Mutations in an antibody Fv against a DUF11 domain-containing protein from Bacilli

Target sequence: KPEAIITPEYKNGKIKAEKTVNNPAPKLGEEVEYRITFRNVVEHGKLAKVKIKDELPNSLEFVEGSERAEGDNPKPLHVKVKNGIVLAEYPEITDTKERSIIFKAKV

Starting Fv, with VH and VL each numbered sequentially: VH: EVQLLESGGGLVQPGGSLRLSCAASGFISKYYWMSWVRQAPGKGLELVSDIEPSKFDYATYYSDSVKDRFTISRDDSKNTLYLQMNSLRAEDTAVYYCTVYSSNYHDYWGQGTLVTVSS VL: DIQLTQSPSSLSASVGDRVTITCRASQSDSWGSSSGFHWYQQKPGKAPKLLIYRASRLQSGVPSRFSGSGSGTDFTLTISSLQPEDFATYYCQHDDDKTFTFGGGTKVEIK

Here is the predicted structure of the unmutated complex.
């Protein structure tokens, strides 16, 4: 399974991130849901910018329209999937609250 | 199957205007990006303009060579892409291709329409 | 902006030859991925046809003699055994989240 790459730009912050899937052993043709969750773990620290990239392997096809974001403001500027890559960019994050990007793919 | 058909090309004098259309038949997802790519005689491929799906507010891109002269637009209700070309120059002479592509990059191309800008 | 340089600009080959075409990007993709690199075939008077997408994925209906490889800034299209219908011009393309560009093309001619 592909790993998400998260590229933060820090102002005294530190990121903790995790990618999970609702079904780690899907059968051919089944849809699965991925969740990329992150947060700043330093009180009073900041994440100046967070770029999220998740590259789908050849065995997966993105489900059009399935991408969304959850969590408190700020929301990401866009959640975009292009060339099999899930892309998101967040503006400055000044809290320690959890945020997620969710999307579906098909085996 | 998706088929794209460009129209509106022709002979025009420098400084003139043309409007190109690209009609799509078959399934076109509202999630598709749409572009115009041109090819001058004997030359390579050049992106002219790109327009994003409605989810991204139809954001547009223009190459520097056409910026402020060309306007891309789309009408998803008619499955049609447009290119308004103003202040045409000899260097705009090319075959203009319509192309569409998805998040999974399953791209489709039309057969092209020739634009000739000549006195 | 990313510039793509294809090599060679042209070549002559015989049916059955192994053909290798390279595409070099001036810098890495803005997202650090090879998935934005694609290869097209174009015959005279026809629209380009997608052969390879996301650097190495074979498009449906494209013969298995075509393959793509590479990462970072260096990408390769290989035709393992050239056939008469493969005489064409080949283009690499880089597509990122905002725009795309094409290489200058490689013309493959019959010897």
């Amino acid at each position: 399974k592909p790993e998400a790459i998260i590229t933060p730009e820090y102002k005294n912050g530190k990121i903790k991130a995790e990618k999970t899937v609702n079904n780690p052993a899907p059968k051919l043709g089944e849809e699965v849901e991925y969740r990329i969750t992150f947060r700043n773990v330093v009180e009073h620290g900041k994440l100046a910018k967070v770029k999220i990239k998740d590259e789908l392997p050849n065995s997966l096809e993105f489900v059009e329209g399935s991408e969304r974001a959850e969590g408190d403001n700020p929301k990401p500027l866009h959640v975009k999937v292009k060339n099999g890559i899930v892309l998101a960019e967040y503006p400055e994050i000044t809290d320690t609250k959890e945020r997620s990007i969710i999307f579906k793919a098909k085996v | 199957e998706v088929q794209l058909l460009e129209s509106g090309g022709g002979l025009v004098q420098p400084g003139g205007s043309l409007r190109l259309s690209c009609a799509a038949s078959g399934f076109i997802s509202k999630y598709y990006w749409m572009s115009w790519v041109r090819q001058a005689p004997g030359k390579g491929l050049e992106l002219v303009s790109d327009i994003e799906p409605s989810k991204f507010d139809y954001a547009t891109y223009y190459s520097d060579s056409v910026k402020d002269r060309f306007t891309i637009s789309r009408d998803d209700s008619k499955n049609t892409l447009y290119l308004q070309m103003n202040s045409l120059r000899a260097e705009d002479t090319a075959v203009y291709y319509c192309t569409v592509y998805s998040s999974n990059y399953h791209d489709y191309w039309g057969q092209g329409t020739l634009v000739t800008v000549s006195s | 902006d990313i510039q793509l340089t294809q090599s060679p600009s042209s070549l002559s080959a015989s049916v059955g030859d192994r053909v290798t075409i390279t595409c070099r990007a001036s810098q890495s993709d803005s997202w650090g991925s090879s998935s934005g690199f694609h290869w097209y075939q174009q015959k005279p008077g026809k629209a380009p046809k997608l052969l390879i997408y996301r650097a190495s994925r074979l498009q449906s209906g494209v013969p298995s003699r075509f393959s793509g490889s590479g990462s970072g800034t260096d990408f390769t299209l290989t035709i393992s055994s050239l056939q008469p219908e493969d005489f064409a011009t080949y283009y690499c393309q880089h597509d990122d989240d905002k725009t795309f560009t094409f290489g200058g093309g490689t013309k493959v001619e019959i010897k």

All structures and effects here are computational, so a prediction rather than an assay decides each outcome.

Candidate 1. The mutation VL S34→N is made on the starting design, which is the first template (the best design so far). This CDR-L1 serine has no steady contact with the target. The prediction is no change in binding. Asparagine finds no lasting partner either, although the backbone of VL D97 gains a hydrogen bond to target K82. With neither side chain engaged, the swap probably matters little, and serine stays.

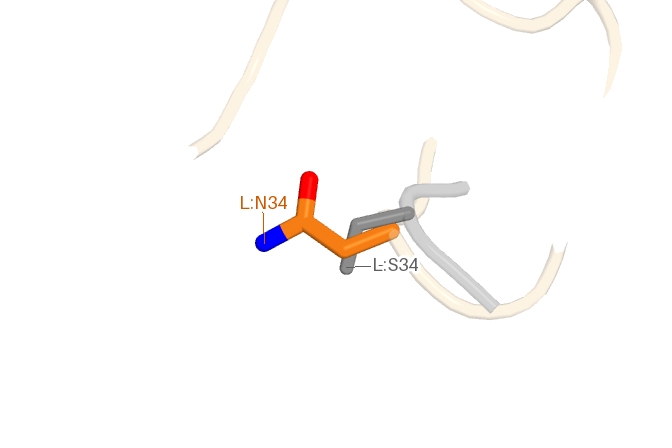
VL S34→N, with no target residue near enough to draw; in the close-ups the old side chain is gray, the new one orange and target residues blue. Only one of the repeated predictions is pictured each time, with dashes for its possible hydrogen bonds; only those that persist from model to model count as bonds in the text.

Candidate 2. VL D95→V replaces a CDR-L3 aspartate that forms a salt bridge with target K82 and a hydrogen bond with target N83. Computed against the template, the result is flat for binding. Valine can make neither bond and only grazes those residues. In CDR-L1, however, VL S30 and VL S35 gain hydrogen bonds to target K51 and K53, respectively, which may offset the loss. The template keeps its aspartate.

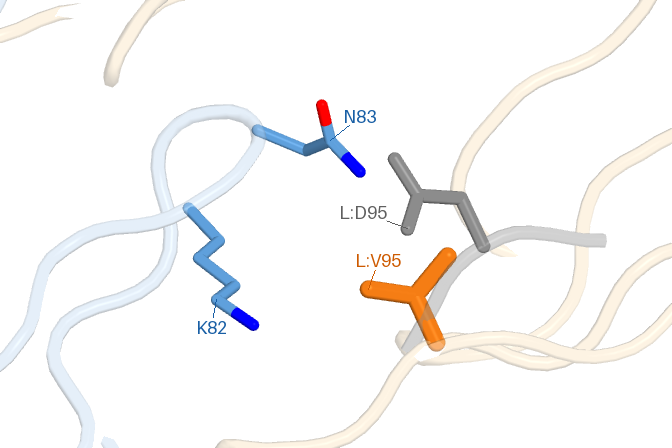
VL D95→V beside target K82 and N83.

Candidate 3. VL R54→D reverses a charge in CDR-L2, where the arginine hydrogen-bonds to the backbone of target L56 and lies against target N83. Here, predicted binding to the target gets much worse. Aspartate scarcely reaches target N83 and I85. VL S35 loses its hold on target E55 and I85, and VL R57 leaves target N58. The likely cause is the loss of a long side chain that can donate hydrogen bonds to backbone carbonyls while supporting the contacts around it. Arginine is retained.

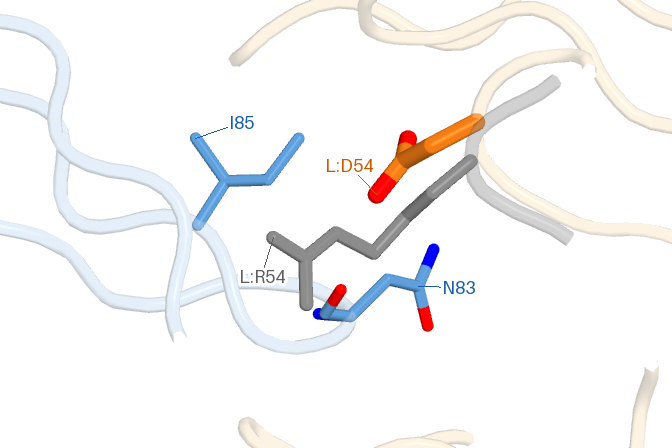
VL R54→D with target N83 and I85, the old binder laid onto the new pose.

Candidate 4. VH S102→R puts a long, positive side chain in CDR-H3, in place of a serine that only brushes target E64. The mutation gives a worse predicted binder. Arginine forms no salt bridge with that glutamate, and its only steady contact is a backbone-to-backbone hydrogen bond with target N83. CDR-L1 gains some bonds, but VH F56 comes off target H78, VL S35 off target I85 and VL R57 off target N58. The bulkier residue may disturb how the loops sit, and it is not kept.

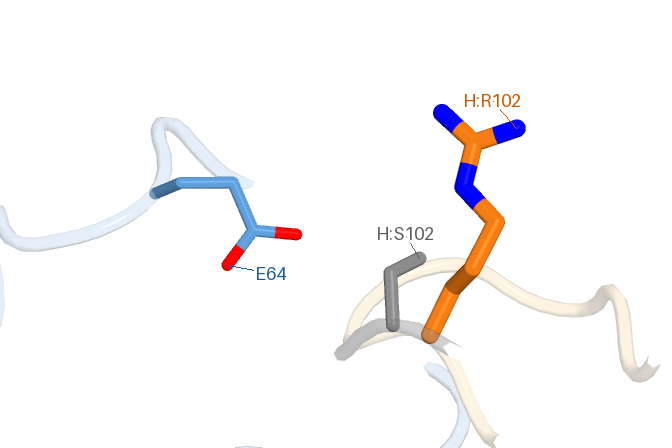
VH S102→R near target E64.

Candidate 5. VH S102→D puts a short, negative side chain in place of the same serine, at the edge of target E64. Relative to the template, the computed outcome is positive for binding. The contacts do not explain this, since the only new feature is a like charge close to target E64, which would normally be unfavorable. One possibility is that aspartate helps shape CDR-H3, whose next residues, VH S103 and N104, bond directly to the target. This candidate becomes the template.

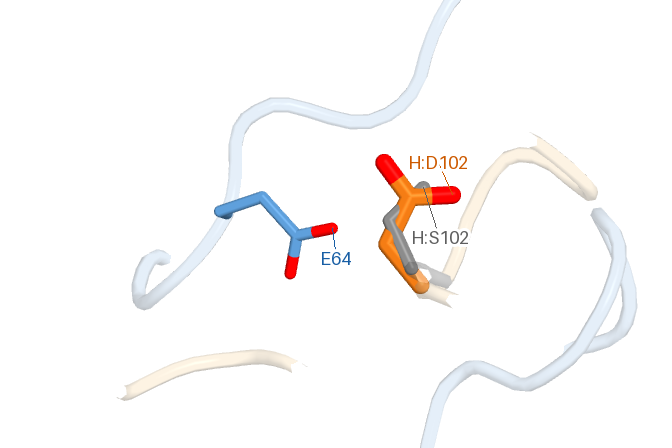
VH S102→D near target E64.

Candidate 6. VH Y105→H changes a CDR-H3 tyrosine that rests against target N83. With this mutation, modelled binding gets better. Histidine itself hardly touches target N83, and the gains appear on the other chain. Framework residue VL Y53 hydrogen-bonds to target E61, while VL R54 bonds through its own backbone to target N58 and also to the backbone of target L60. VH K55 gives up a hydrogen bond to the backbone of target E67. The smaller ring plausibly lets CDR-L2 settle against this target loop. The new template carries VH D102 and VH H105.

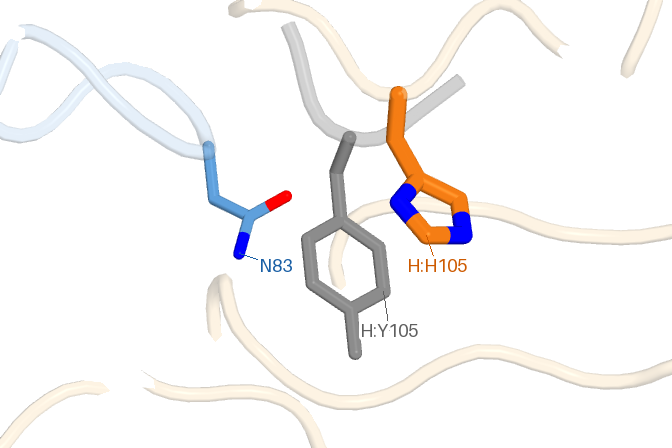
VH Y105→H beside target N83.

Candidate 7. VH F56→Y adds a hydroxyl to a CDR-H2 ring that packs against target H78 and K80. No change in binding is predicted. Tyrosine preserves that packing and adds hydrogen bonds to target E67 and the backbone of target V81. Meanwhile, VH W33 loses its packing on target K80, and VL R57 its packing on target E61. Those losses, or the cost of stripping water from the hydroxyl, may cancel the new bonds. Phenylalanine stays.

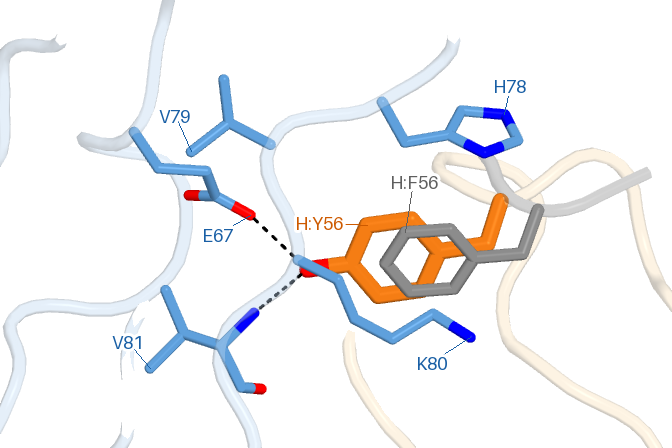
VH F56→Y with target E67, H78, V79, K80 and V81.

Candidate 8. VL S35→G removes a CDR-L1 side chain. In the current template, this serine lies against target N83 and hydrogen-bonds to its backbone. The computed comparison comes out flat for binding. Glycine uses its own backbone to bond to target E55, VL D95 now packs against target N83, and VL W31 loses a backbone hydrogen bond to target K53. The loop appears to trade contacts for others of similar worth, and the template is unchanged.

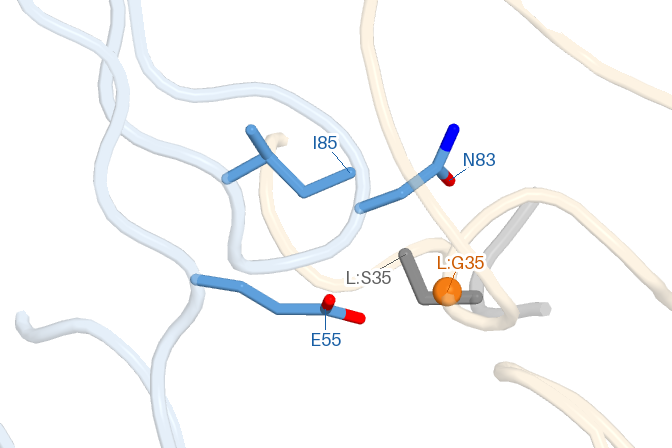
VL S35→G with target E55, N83 and I85.

Candidate 9. VH Y31→D exchanges a CDR-H1 aromatic ring, which lies over target E64 and G65, for a small acid. Predicted binding stays where it was. Aspartate makes no steady contact with the target. Elsewhere, VL Y53 packs against target E61 and VL R57 bonds to the backbone of target S59, while VL D97 loses its backbone bond to target K80. The tyrosine's packing seems either minor or easily compensated. The mutation is not carried forward.

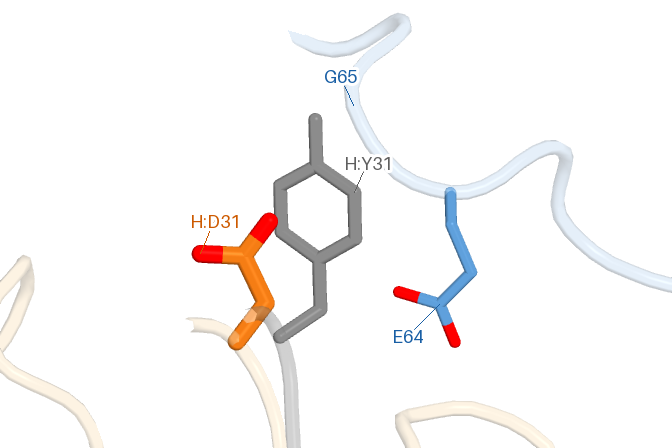
VH Y31→D near target E64 and G65.

Candidate 10. VL S35→T adds a methyl group to the serine that touches target N83 and bonds to its backbone. The result is an equally good predicted binder. Threonine keeps the serine's contacts and also packs against target E55. Since glycine, serine and threonine fare alike, the position seems to accept small residues with or without a hydroxyl. Serine remains in the template.

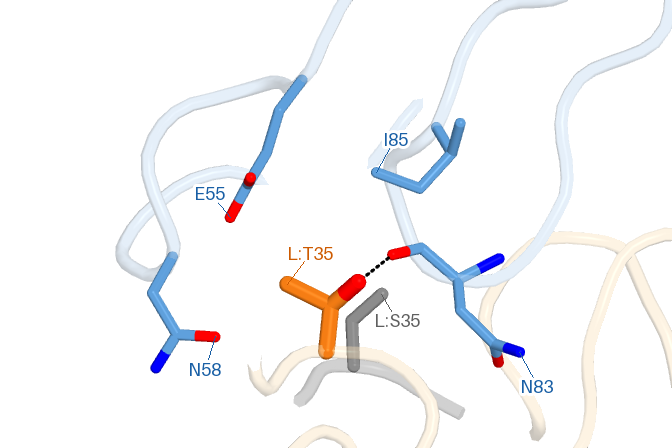
VL S35→T with target E55, N58, N83 and I85.

Candidate 11. VL D97→E lengthens a CDR-L3 acid that packs against target L87 and bonds through its backbone to target K80. Computed against the template, binding is level. Glutamate still touches target L87, but its backbone bond goes to target K82, and VL R57 gains a bond to the backbone of target S59. Neither acid forms a salt bridge with these lysines, which may be why the extra reach brings nothing. Aspartate stays.

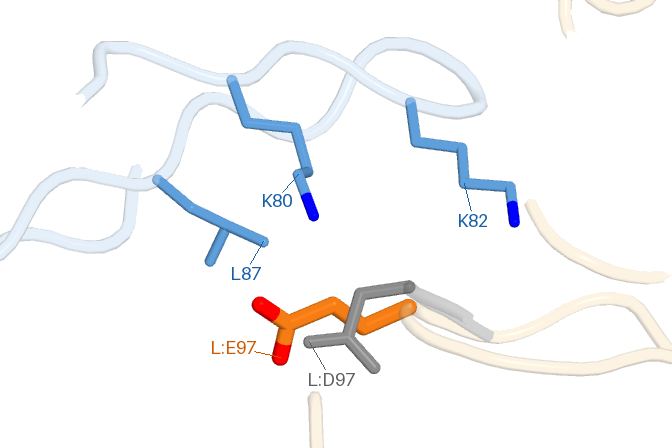
VL D97→E with target K80, K82 and L87.

Candidate 12. VL R54→S puts a small, neutral residue in CDR-L2. The arginine it replaces now bonds to target N58 through its backbone, bonds to the backbones of target L60 and N83, and packs against target N83. With this swap, predicted binding gets far worse. Serine only skims target N83 and I85, and the Fv shifts on the target. VH W33, F56 and H106 lose contacts with target K80, H78 and E61, respectively, and new bonds from VH K55 and H105 to the target backbone evidently do not compensate. Neutral serine and acidic aspartate both cost heavily, so the likely problem is the missing arginine more than an added negative charge. The template keeps VL R54.

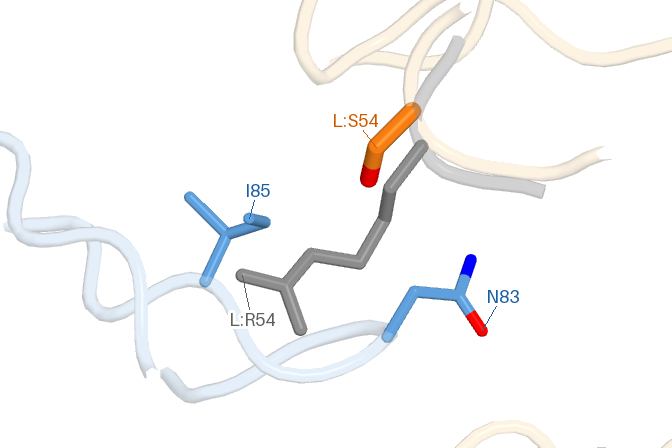
VL R54→S with target N83 and I85, the old binder laid onto the new pose.

Candidate 13. VL D97→L removes the charge from the CDR-L3 residue that touches target L87 and makes a backbone bond to target K80. The prediction is a binder on a par with the template. Leucine packs against target L87, but the backbone bond is gone. Aspartate, glutamate and leucine all reach that leucine and perform similarly, suggesting that charge matters little here. The mutation is not adopted.

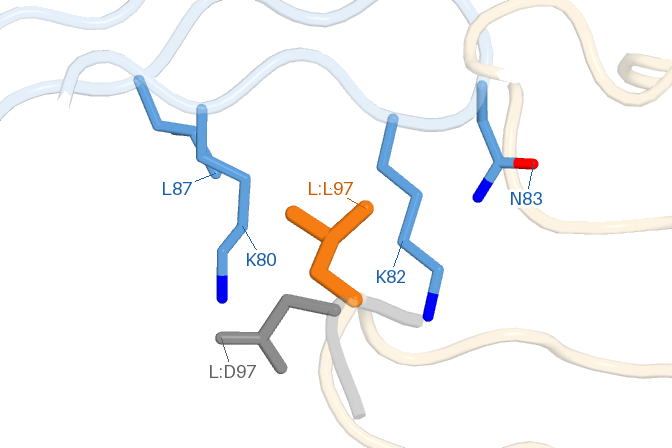
VL D97→L with target K80, K82, N83 and L87.

Candidate 14. VL S33→N alters a CDR-L1 serine that hydrogen-bonds to target E55. Compared with the template, the computed effect on binding is flat. Asparagine gives up that bond and rests against target I85 instead. Water competes for exposed hydrogen bonds, so this one may be worth no more than the packing that replaces it. Serine is retained.

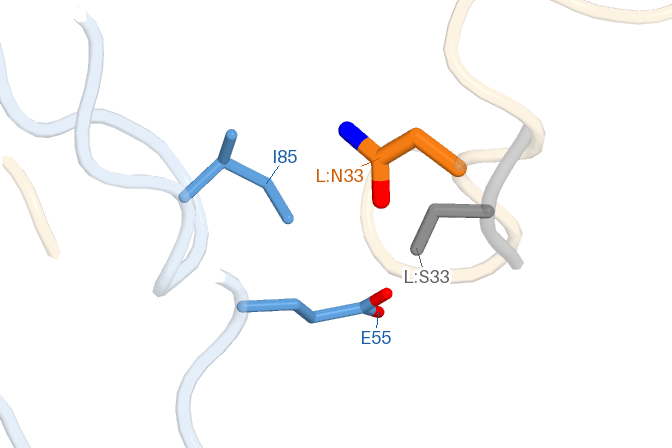
VL S33→N with target E55 and I85.

Candidate 15. VH F56→W enlarges the CDR-H2 ring that lies against target H78 and K80. Modelled binding to the target holds steady. Tryptophan packs against the same residues and finds no new partner. All the aromatics tried here cover this patch, so phenylalanine probably already supplies the useful surface, and it stays.

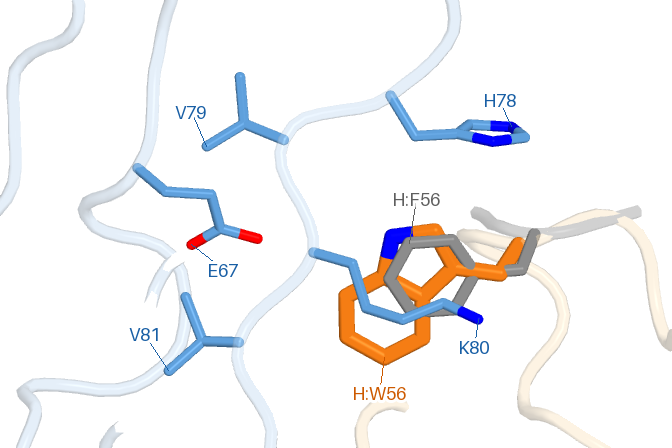
VH F56→W with target E67, H78, V79, K80 and V81.

Candidate 16. VH D102→S restores the original CDR-H3 serine while leaving VH H105 in place. The aspartate it replaces packs against target E64 despite their like charges. The reversion makes a worse predicted binder. Serine forms a backbone-to-backbone hydrogen bond with target N83, and the pose moves. CDR-L1 gains contacts with target K51 and I52, but VH S103 loses its backbone bond to target E64, VH H106 its bond to target E61, and VH F56 its packing on target H78. Aspartate thus beats serine with either tyrosine or histidine at VH 105, possibly by holding CDR-H3 in place. The template keeps VH D102.

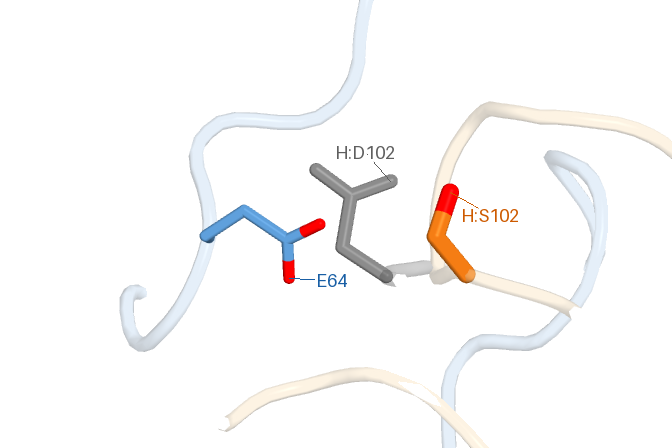
VH D102→S near target E64.

The best design overall is candidate 6, which carries VH S102→D and VH Y105→H. It is predicted to bind better than the starting Fv, and its interface is modelled with confidence.

Final sequence: VH: EVQLLESGGGLVQPGGSLRLSCAASGFISKYYWMSWVRQAPGKGLELVSDIEPSKFDYATYYSDSVKDRFTISRDDSKNTLYLQMNSLRAEDTAVYYCTVYDSNHHDYWGQGTLVTVSS VL: DIQLTQSPSSLSASVGDRVTITCRASQSDSWGSSSGFHWYQQKPGKAPKLLIYRASRLQSGVPSRFSGSGSGTDFTLTISSLQPEDFATYYCQHDDDKTFTFGGGTKVEIK

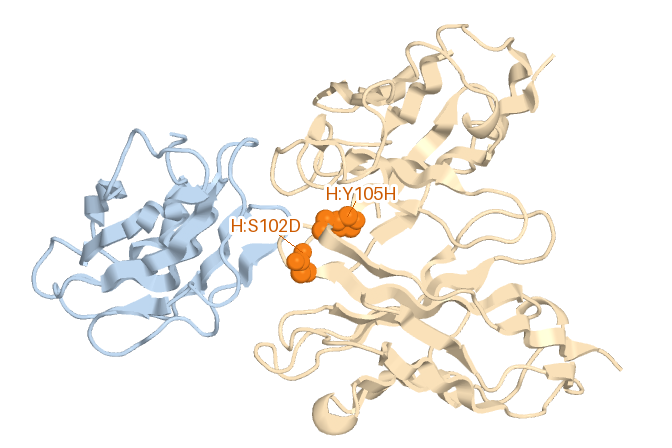
The whole final complex, with the target pale blue, the binder pale orange and the side chains that differ from the start as orange spheres.

The predictions favor a binder that grips the target loop from N58 to E64 together with the stretch from K80 to N83. The clearest preference is for arginine at VL 54, where it reaches the backbones of target L60 and N83. In CDR-H3, they favor aspartate at VH 102, despite nearby target E64, and histidine over tyrosine at VH 105, apparently for indirect reasons.

The modelled interface also rests on residues that are never mutated here, so their individual worth is unknown. VH S103 and N104 hydrogen-bond to the target around F62, E64 and V81. VH W33, VH Y101 and VL W31 lay aromatic rings against target lysines. VH E52, VH K55 and VL R57 pair with the opposite charges of target K80, E67 and E61, respectively.

Any of the aromatics tried serves at VH 56, and small residues serve at VL 35. VH 31 and VL 33, 34, 95 and 97 each tolerate the single mutations tried, without predicted gain. The predictions argue against short side chains at VL 54 and against serine or arginine at VH 102, and they give no reason to favor a mutation solely because it adds a hydrogen bond or places an opposite charge near the target.